# Fitting a minibinder to YghU

How does a small protein cover hydrophobic side chains while also satisfying the arginines, asparagines and exposed backbone around them? That is the problem posed by this largely helical site on the GST C-terminal domain of YghU, a disulfide-bond oxidoreductase from Escherichia coli.

Target sequence: KRTETMNWLFWLQGAAPFLGGGFGHFYHYAPVKIEYAINRFTMEAKRLLDVLDKQLAQHKFVAGDEYTIADMAIWPWFGNVVLGGVYDAAEFLDAGSYKHVQRWAKEVGERPAVKRGRIVNRTNGPL

Starting binder: SNVDRRIVDVDEFTDRELLEGIILIVGQSEADPGSLPPGVPVRFELRHRDRVVVIDVTPRVDITVSVRPR

In silico complex, binder last:
Amino acid sequence: KRTETMNWLFWLQGAAPFLGGGFGHFYHYAPVKIEYAINRFTMEAKRLLDVLDKQLAQHKFVAGDEYTIADMAIWPWFGNVVLGGVYDAAEFLDAGSYKHVQRWAKEVGERPAVKRGRIVNRTNGPL
Amino acid sequence: SNVDRRIVDVDEFTDRELLEGIILIVGQSEADPGSLPPGVPVRFELRHRDRVVVIDVTPRVDITVSVRPR
């Protein structure tokens, strides 16, 4: 159980730069839109979502049947993305098609600590 | 310069819920740096019972977490 949790935390370390520094940057934050870069990182973002979706098709949570720190760490990246909470990219990525990530993201997002925590970072926009 | 201080009272949280909150704040600060004020360090103070968890985020999103007595 601890080994599986660590494996998914290591997966995140490799995945987060492609989702955030790559896709999020070029699609959402970059002042100049470079289509080639956006398309390349869209491919990687969708591959990572597919990996996560296949795992969540077989397990309730990222590392198995129990909620772990792997879920907590992965959610602000991949949970936020599929729920439209970051990069404004849910439609662009066809995030609704990742049904198991959607189920997991919604369930985790309703946890009291996640609900409280997600709103404290906001500089602008509704709480 | 000024620090954006965000004080959050979470006395009702279990220890595990406190951990969830810490990990979430760290993660979303990294994933969504646009949610934070540009050029201003942010300090989250999660006040939990007899302790305060301090999460310091620099403008370049260098993040530290510490705990002190309340």
């Amino acid at each position: 159980k601890r080994t599986e949790t660590m494996n998914w935390l290591f997966w995140l370390q490799g995945a987060a730069p492609f989702l955030g520094g790559g896709f999020g940057h070029f699609y959402h934050y970059a002042p100049v839109k470079i289509e080639y870069a956006i398309n390349r990182f869209t491919m990687e973002a969708k591959r990572l979502l597919d990996v996560l979706d296949k795992q969540l098709a077989q397990h309730k949570f990222v590392a198995g049947d129990e909620y772990t720190i792997a879920d907590m760490a992965i959610w602000p990246w991949f949970g936020n993305v599929v729920l439209g909470g970051v990069y404004d990219a849910a439609e662009f990525l066809d995030a609704g098609s990742y049904k198991h990530v959607q189920r997991w993201a919604k369930e985790v997002g309703e946890r009291p600590a996640v609900k409280r925590g997600r709103i404290v970072n906001r500089t602008n926009g509704p709480l | 310069s000024n620090v954006d201080r965000r004080i959050v009272d979470v006395d009702e949280f279990t220890d595990r819920e406190l951990l969830e909150g810490i990990i979430l704040i760290v993660g979303q600060s990294e994933a969504d740096p646009g949610s934070l004020p540009p050029g201003v360090p942010v300090r989250f103070e999660l006040r939990h019972r007899d302790r305060v968890v301090v999460i310091d985020v620099t403008p370049r999103v260098d993040i530290t977490v510490s705990v002190r007595p309340r």

All structures and binding effects described here come from prediction rather than measurement. Each trial alters the running best, initially the starting binder, and only swaps that come out ahead are carried forward. Residues belong to the binder unless marked as the target's.

## Trial 1

What happens when D9→N removes a charge from the first strand? Predicted affinity stays about the same. Both residues hydrogen-bond to target R116 through their own backbone, which may explain why the charge matters little.

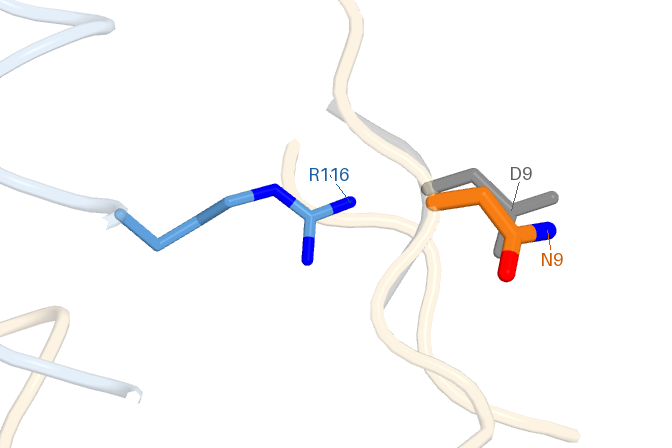
D9→N beside target R116, with the old side chain gray, the new one orange and the target blue. The close-ups each come from a single predicted structure, whose polar contacts are dashed; a bond that most other predictions lack is treated as absent in the text.

## Trial 2

How do R6→K in that strand and G34→R in a loop fare together? The modelled interaction gets weaker. R6 hydrogen-bonds to the backbone of target V120, N121 and R122, whereas lysine, lacking arginine's broad array of donors, only rests against V120. Position 34 also trades a backbone hydrogen bond to target Y29 for packing, so either swap could be responsible.

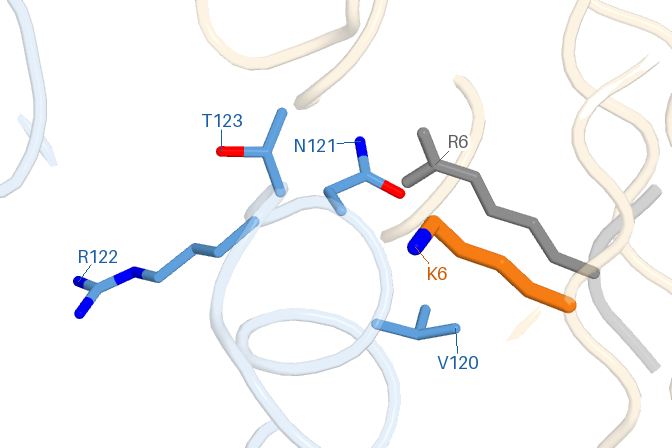
R6→K with target V120, N121, R122 and T123.

## Trial 3

What about F13→M, in the loop before the helix, with I23→V on the helix? The pair comes out behind in the prediction. Methionine keeps phenylalanine's contact with target R116 but loses target A113. Valine still meets target I69, M72 and A73, though its smaller side chain may cover them less fully.

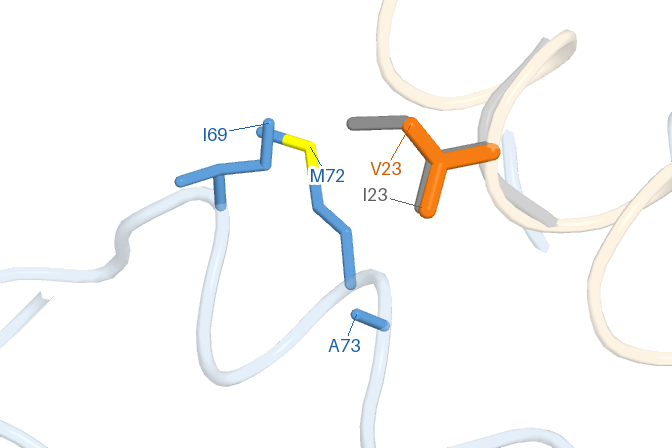
I23→V with target I69, M72 and A73.

## Trial 4

What follows from two larger side chains, L19→F on the helix and S35→Q in the following loop? They are expected to reduce affinity sharply. Phenylalanine presses against target I69 and M72, which leucine only grazes, while neighboring E20 loses its hydrogen bond to target Y67. Glutamine preserves the backbone bonds to target T123 but loses serine's packing against target N121. The ring may displace the helix, though neither swap is tested alone.

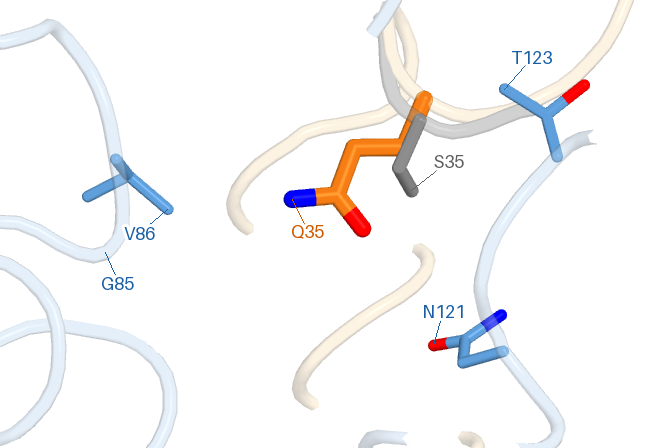
S35→Q with target G85, V86, N121 and T123.

## Trial 5

How does the helix take R16→W and S29→T? The modelled interaction weakens. Tryptophan removes a positive charge near target R111 and lies against target Y67 and M72, but gives up a hydrogen bond to that tyrosine's backbone. Threonine loses serine's bond to target N121. The lost polar contacts may outweigh the new packing.

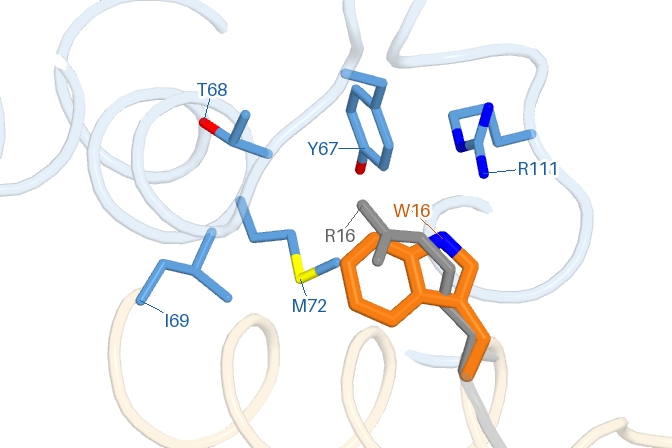
R16→W with target Y67, M72 and R111.

## Trial 6

What does shortening a helix side chain by one carbon, Q28→N, do? It comes out behind in the prediction. Glutamine hydrogen-bonds to target N121 and the backbone of target G117; asparagine bonds to target N80 instead. I23 and L24 also lose some contacts, suggesting a shift of the helix.

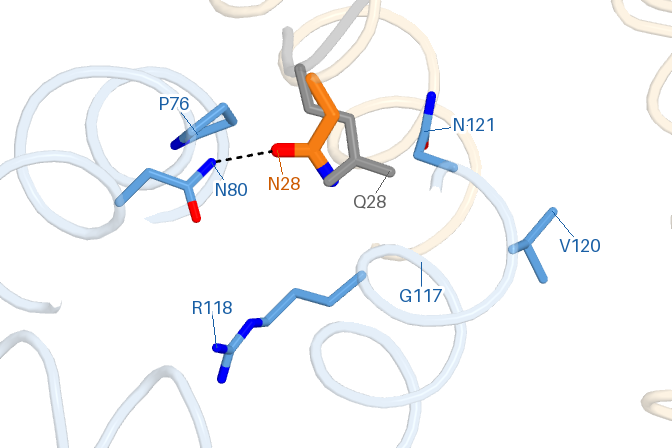
Q28→N with target N80, G117, R118 and N121.

## Trial 7

Where do G21→L on the helix and S35→A in the loop lead? The modelled interaction gets stronger, giving a new running best. Leucine reaches target R116, while glycine only skims target A113. Alanine retains the backbone bonds to target T123. Added packing and leucine's greater liking for helices are plausible reasons, but the two swaps cannot be separated.

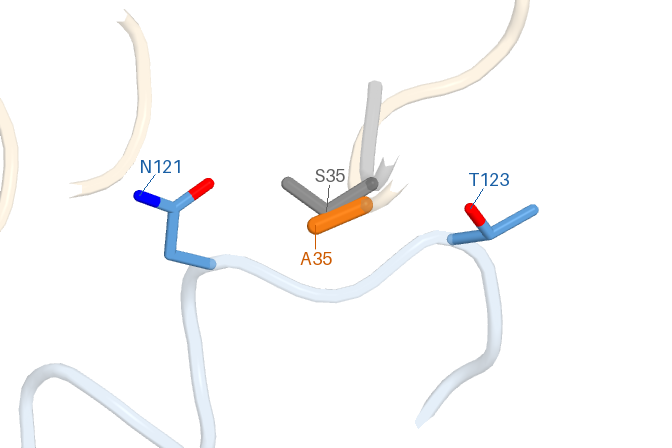
S35→A with target N121 and T123.

## Trial 8

Does moving a side-chain branch, with L24→I in mid-helix, matter? It is expected to enhance affinity and is kept. Isoleucine holds on to target P76, V114 and G117 and exchanges target W75 for M72. Size is unchanged, so its shape probably suits this hydrophobic patch better.

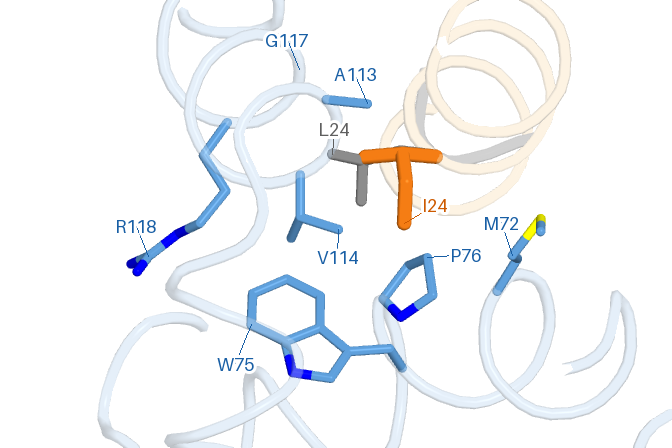
L24→I with target M72, W75, P76, V114 and G117.

## Trial 9

What of D62→E, on the fourth strand? It comes out ahead in the prediction and joins the running best. Neither residue makes lasting contact with the target, so the contacts do not explain the gain.

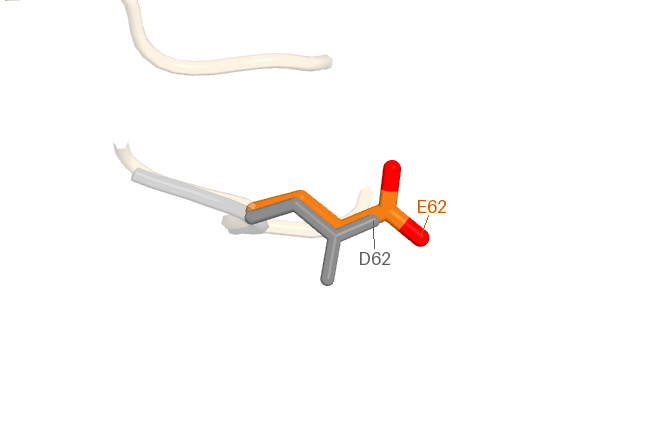
D62→E, with no target residue close enough to draw.

## Trial 10

How does trading a charge for a hydrocarbon, E17→V early in the helix, turn out? The modelled interaction gets weaker. Valine settles against target A113, which glutamate hardly reaches, but E20 loses packing against target R111 and V114. Valine's lower preference for helices may also contribute.

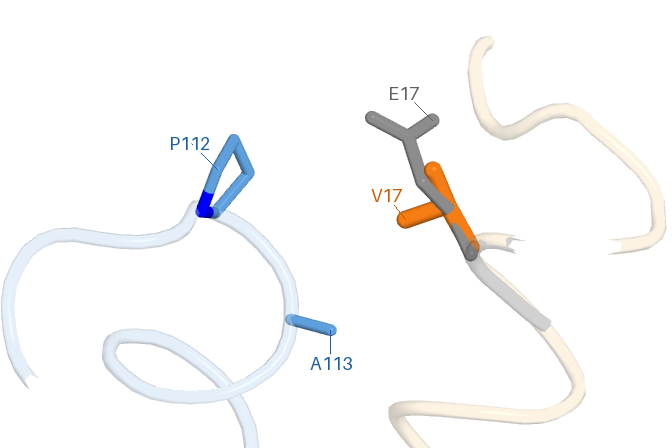
E17→V with target P112 and A113.

## Trial 11

What comes of pairing the helix swaps L19→T and S29→H? The prediction is essentially level, so the running best stands. Threonine gives up only a marginal contact with target I69. Histidine keeps serine's hydrogen bond to target N121 and adds packing there, apparently filling much the same role.

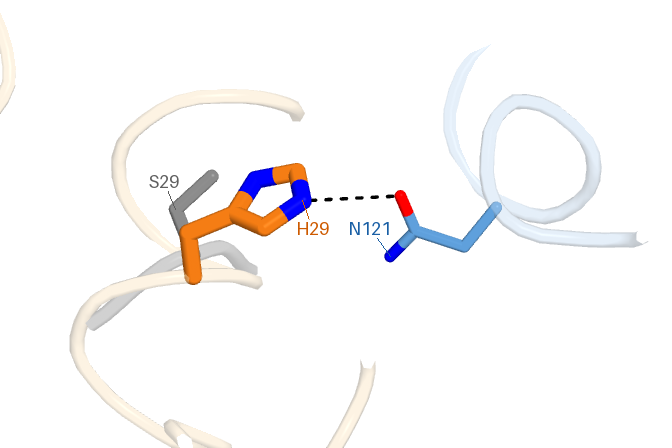
S29→H with target N121.

## Trial 12

What does a ring bring to the helix in I23→Y? It is expected to reduce affinity. Tyrosine meets the same target residues, I69, M72 and A73, but D9 loses its bond to target R116 and E20 loses some packing. Accommodating the ring may strain the fit elsewhere.

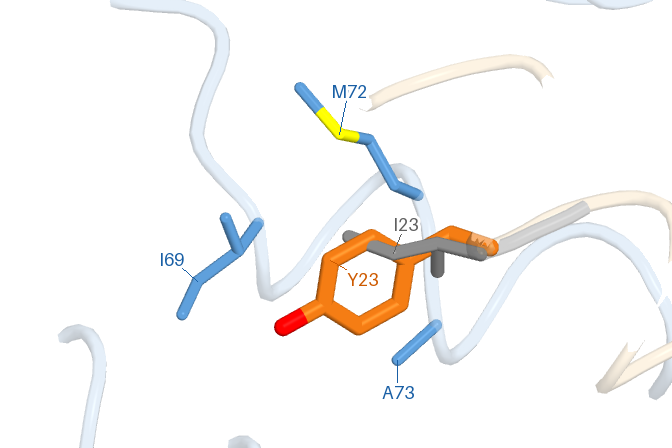
I23→Y with target I69, M72 and A73.

## Trial 13

And a large ring in the loop, A35→W? Predicted affinity hardly moves, and alanine stays. Packing against target N121 and T123 replaces the backbone hydrogen bonds to the latter, perhaps an even trade.

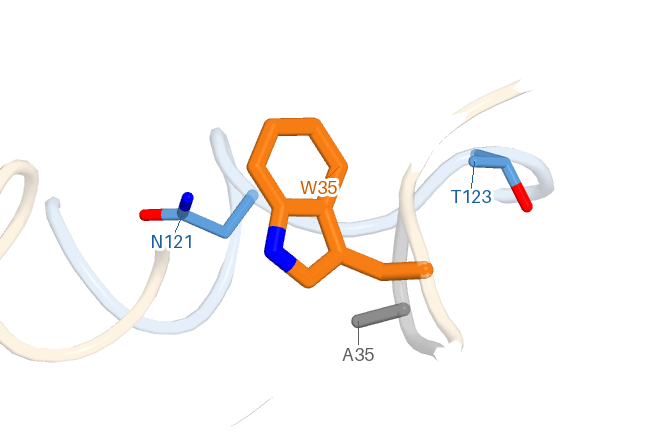
A35→W with target N121 and T123.

## Trial 14

How does E20→F on the helix compare? The modelled interaction gets much weaker. Phenylalanine touches the same target residues as glutamate, but can form neither the salt bridge to target R111 nor the hydrogen bond to target Y67. Packing alone seems a poor substitute for those polar partnerships.

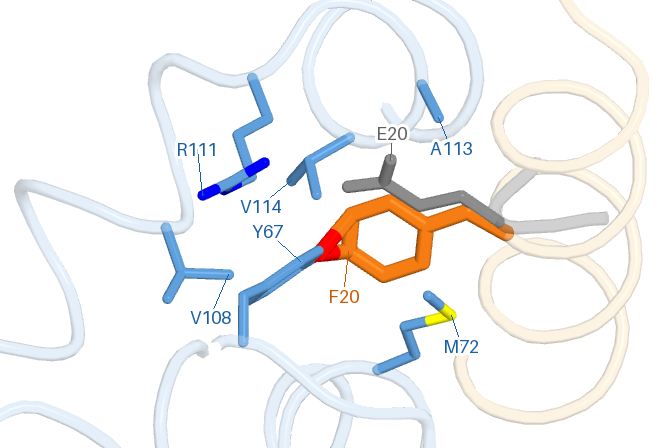
E20→F with target Y67, M72, R111, A113 and V114.

## Trial 15

What if F13→W enlarges a loop residue while Q28→S shrinks a helix residue? The pair ties with the running best in the prediction and is not kept. Tryptophan stays on target A113 and exchanges target P112 for R116, while serine largely withdraws from target P76, N80 and N121. A new salt bridge between D32 and target R122 may help offset the losses.

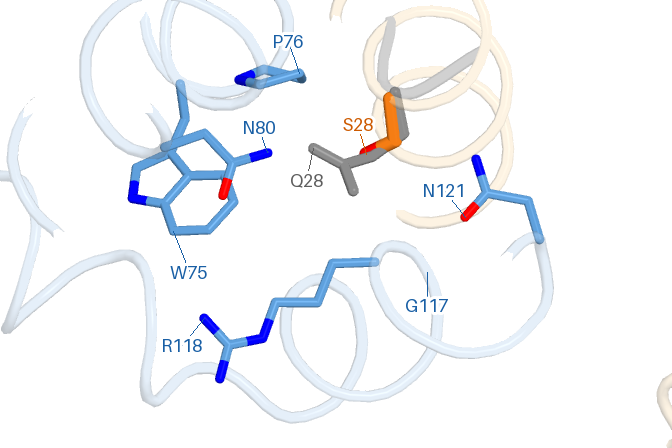
Q28→S with target P76, N80, G117 and N121.

## Trial 16

What do E30→L, late in the helix, and V40→I, in a loop, do together? They come out slightly ahead in the prediction, and both are kept. Leucine, like glutamate, lies against target W77, and a nonpolar side chain may suit that ring better. Position 40 has no consistent target contact before or after, though an indirect contribution remains possible.

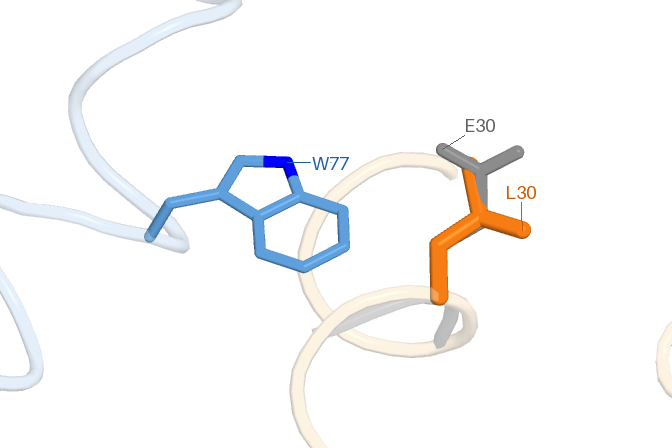
E30→L with target W77.

## Trial 17

How do two polar replacements, I25→T on the helix and L36→Q in the loop, perform? They are expected to reduce affinity. Threonine loses isoleucine's hydrophobic packing against target V120, a plausible cause, while position 36 stays on the fringe of the interface. R6, R16 and Q28 also each lose a hydrogen bond to the target's backbone.

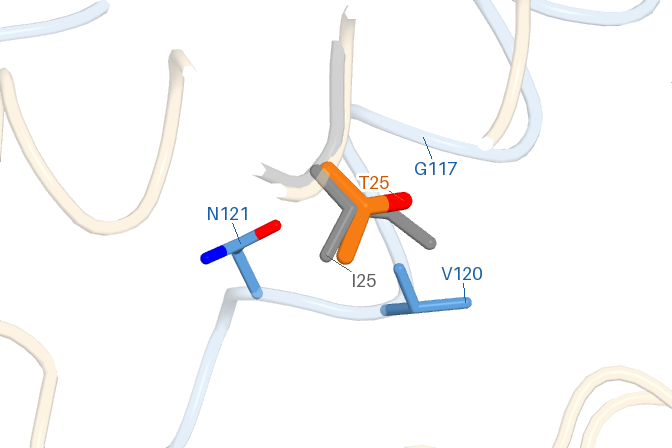
I25→T with target G117, V120 and N121.

## Trial 18

What happens with E20→Y, which puts a hydroxyl-bearing ring on the helix? It falls far behind in the prediction. The binder cannot be placed reliably, so its new contacts are unknown. Like phenylalanine, tyrosine lacks the charge that pairs with target R111, which may explain both outcomes.

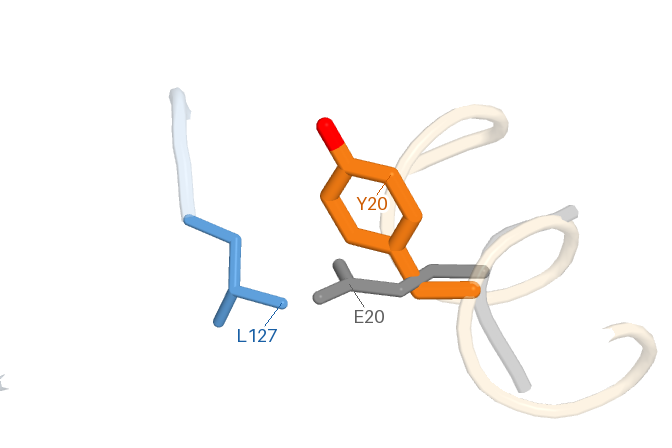
E20→Y with target L127, the old binder laid onto the new pose.

## What this target wants

The overall best design carries G21→L, L24→I, E30→L, S35→A, V40→I and D62→E. It comes out far ahead of the start in the prediction, with a confidently modelled interface.

Final sequence: SNVDRRIVDVDEFTDRELLELIIIIVGQSLADPGALPPGIPVRFELRHRDRVVVIDVTPRVEITVSVRPR

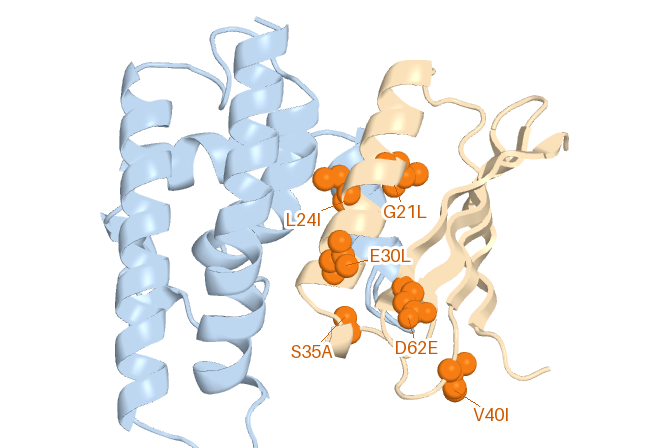
The final complex, with the target pale blue, the binder pale orange and side chains that differ from the start as orange spheres.

The predictions favor a helix that combines a charged anchor with aliphatic packing. The clearest preference is for glutamate at position 20, facing target R111 and Y67. Isoleucines at 23, 24 and 25 cover the target's hydrophobic surface from I69 and M72 across to V120. Leucines at 21 and 30 meet target R116 and W77, although each is tested only alongside another swap.

Around this core, the models favor retaining hydrogen bonds: arginines at 6 and 16 to the target's backbone, glutamine rather than asparagine at 28, and serine or histidine at 29 to target N121. Positions 9 and 35 appear more tolerant.

The predictions argue against aromatic rings at 20, tyrosine at 23 and valine at 17. Less certainly, because the evidence comes from paired swaps, they also discourage lysine at 6, phenylalanine at 19 and threonine at 25.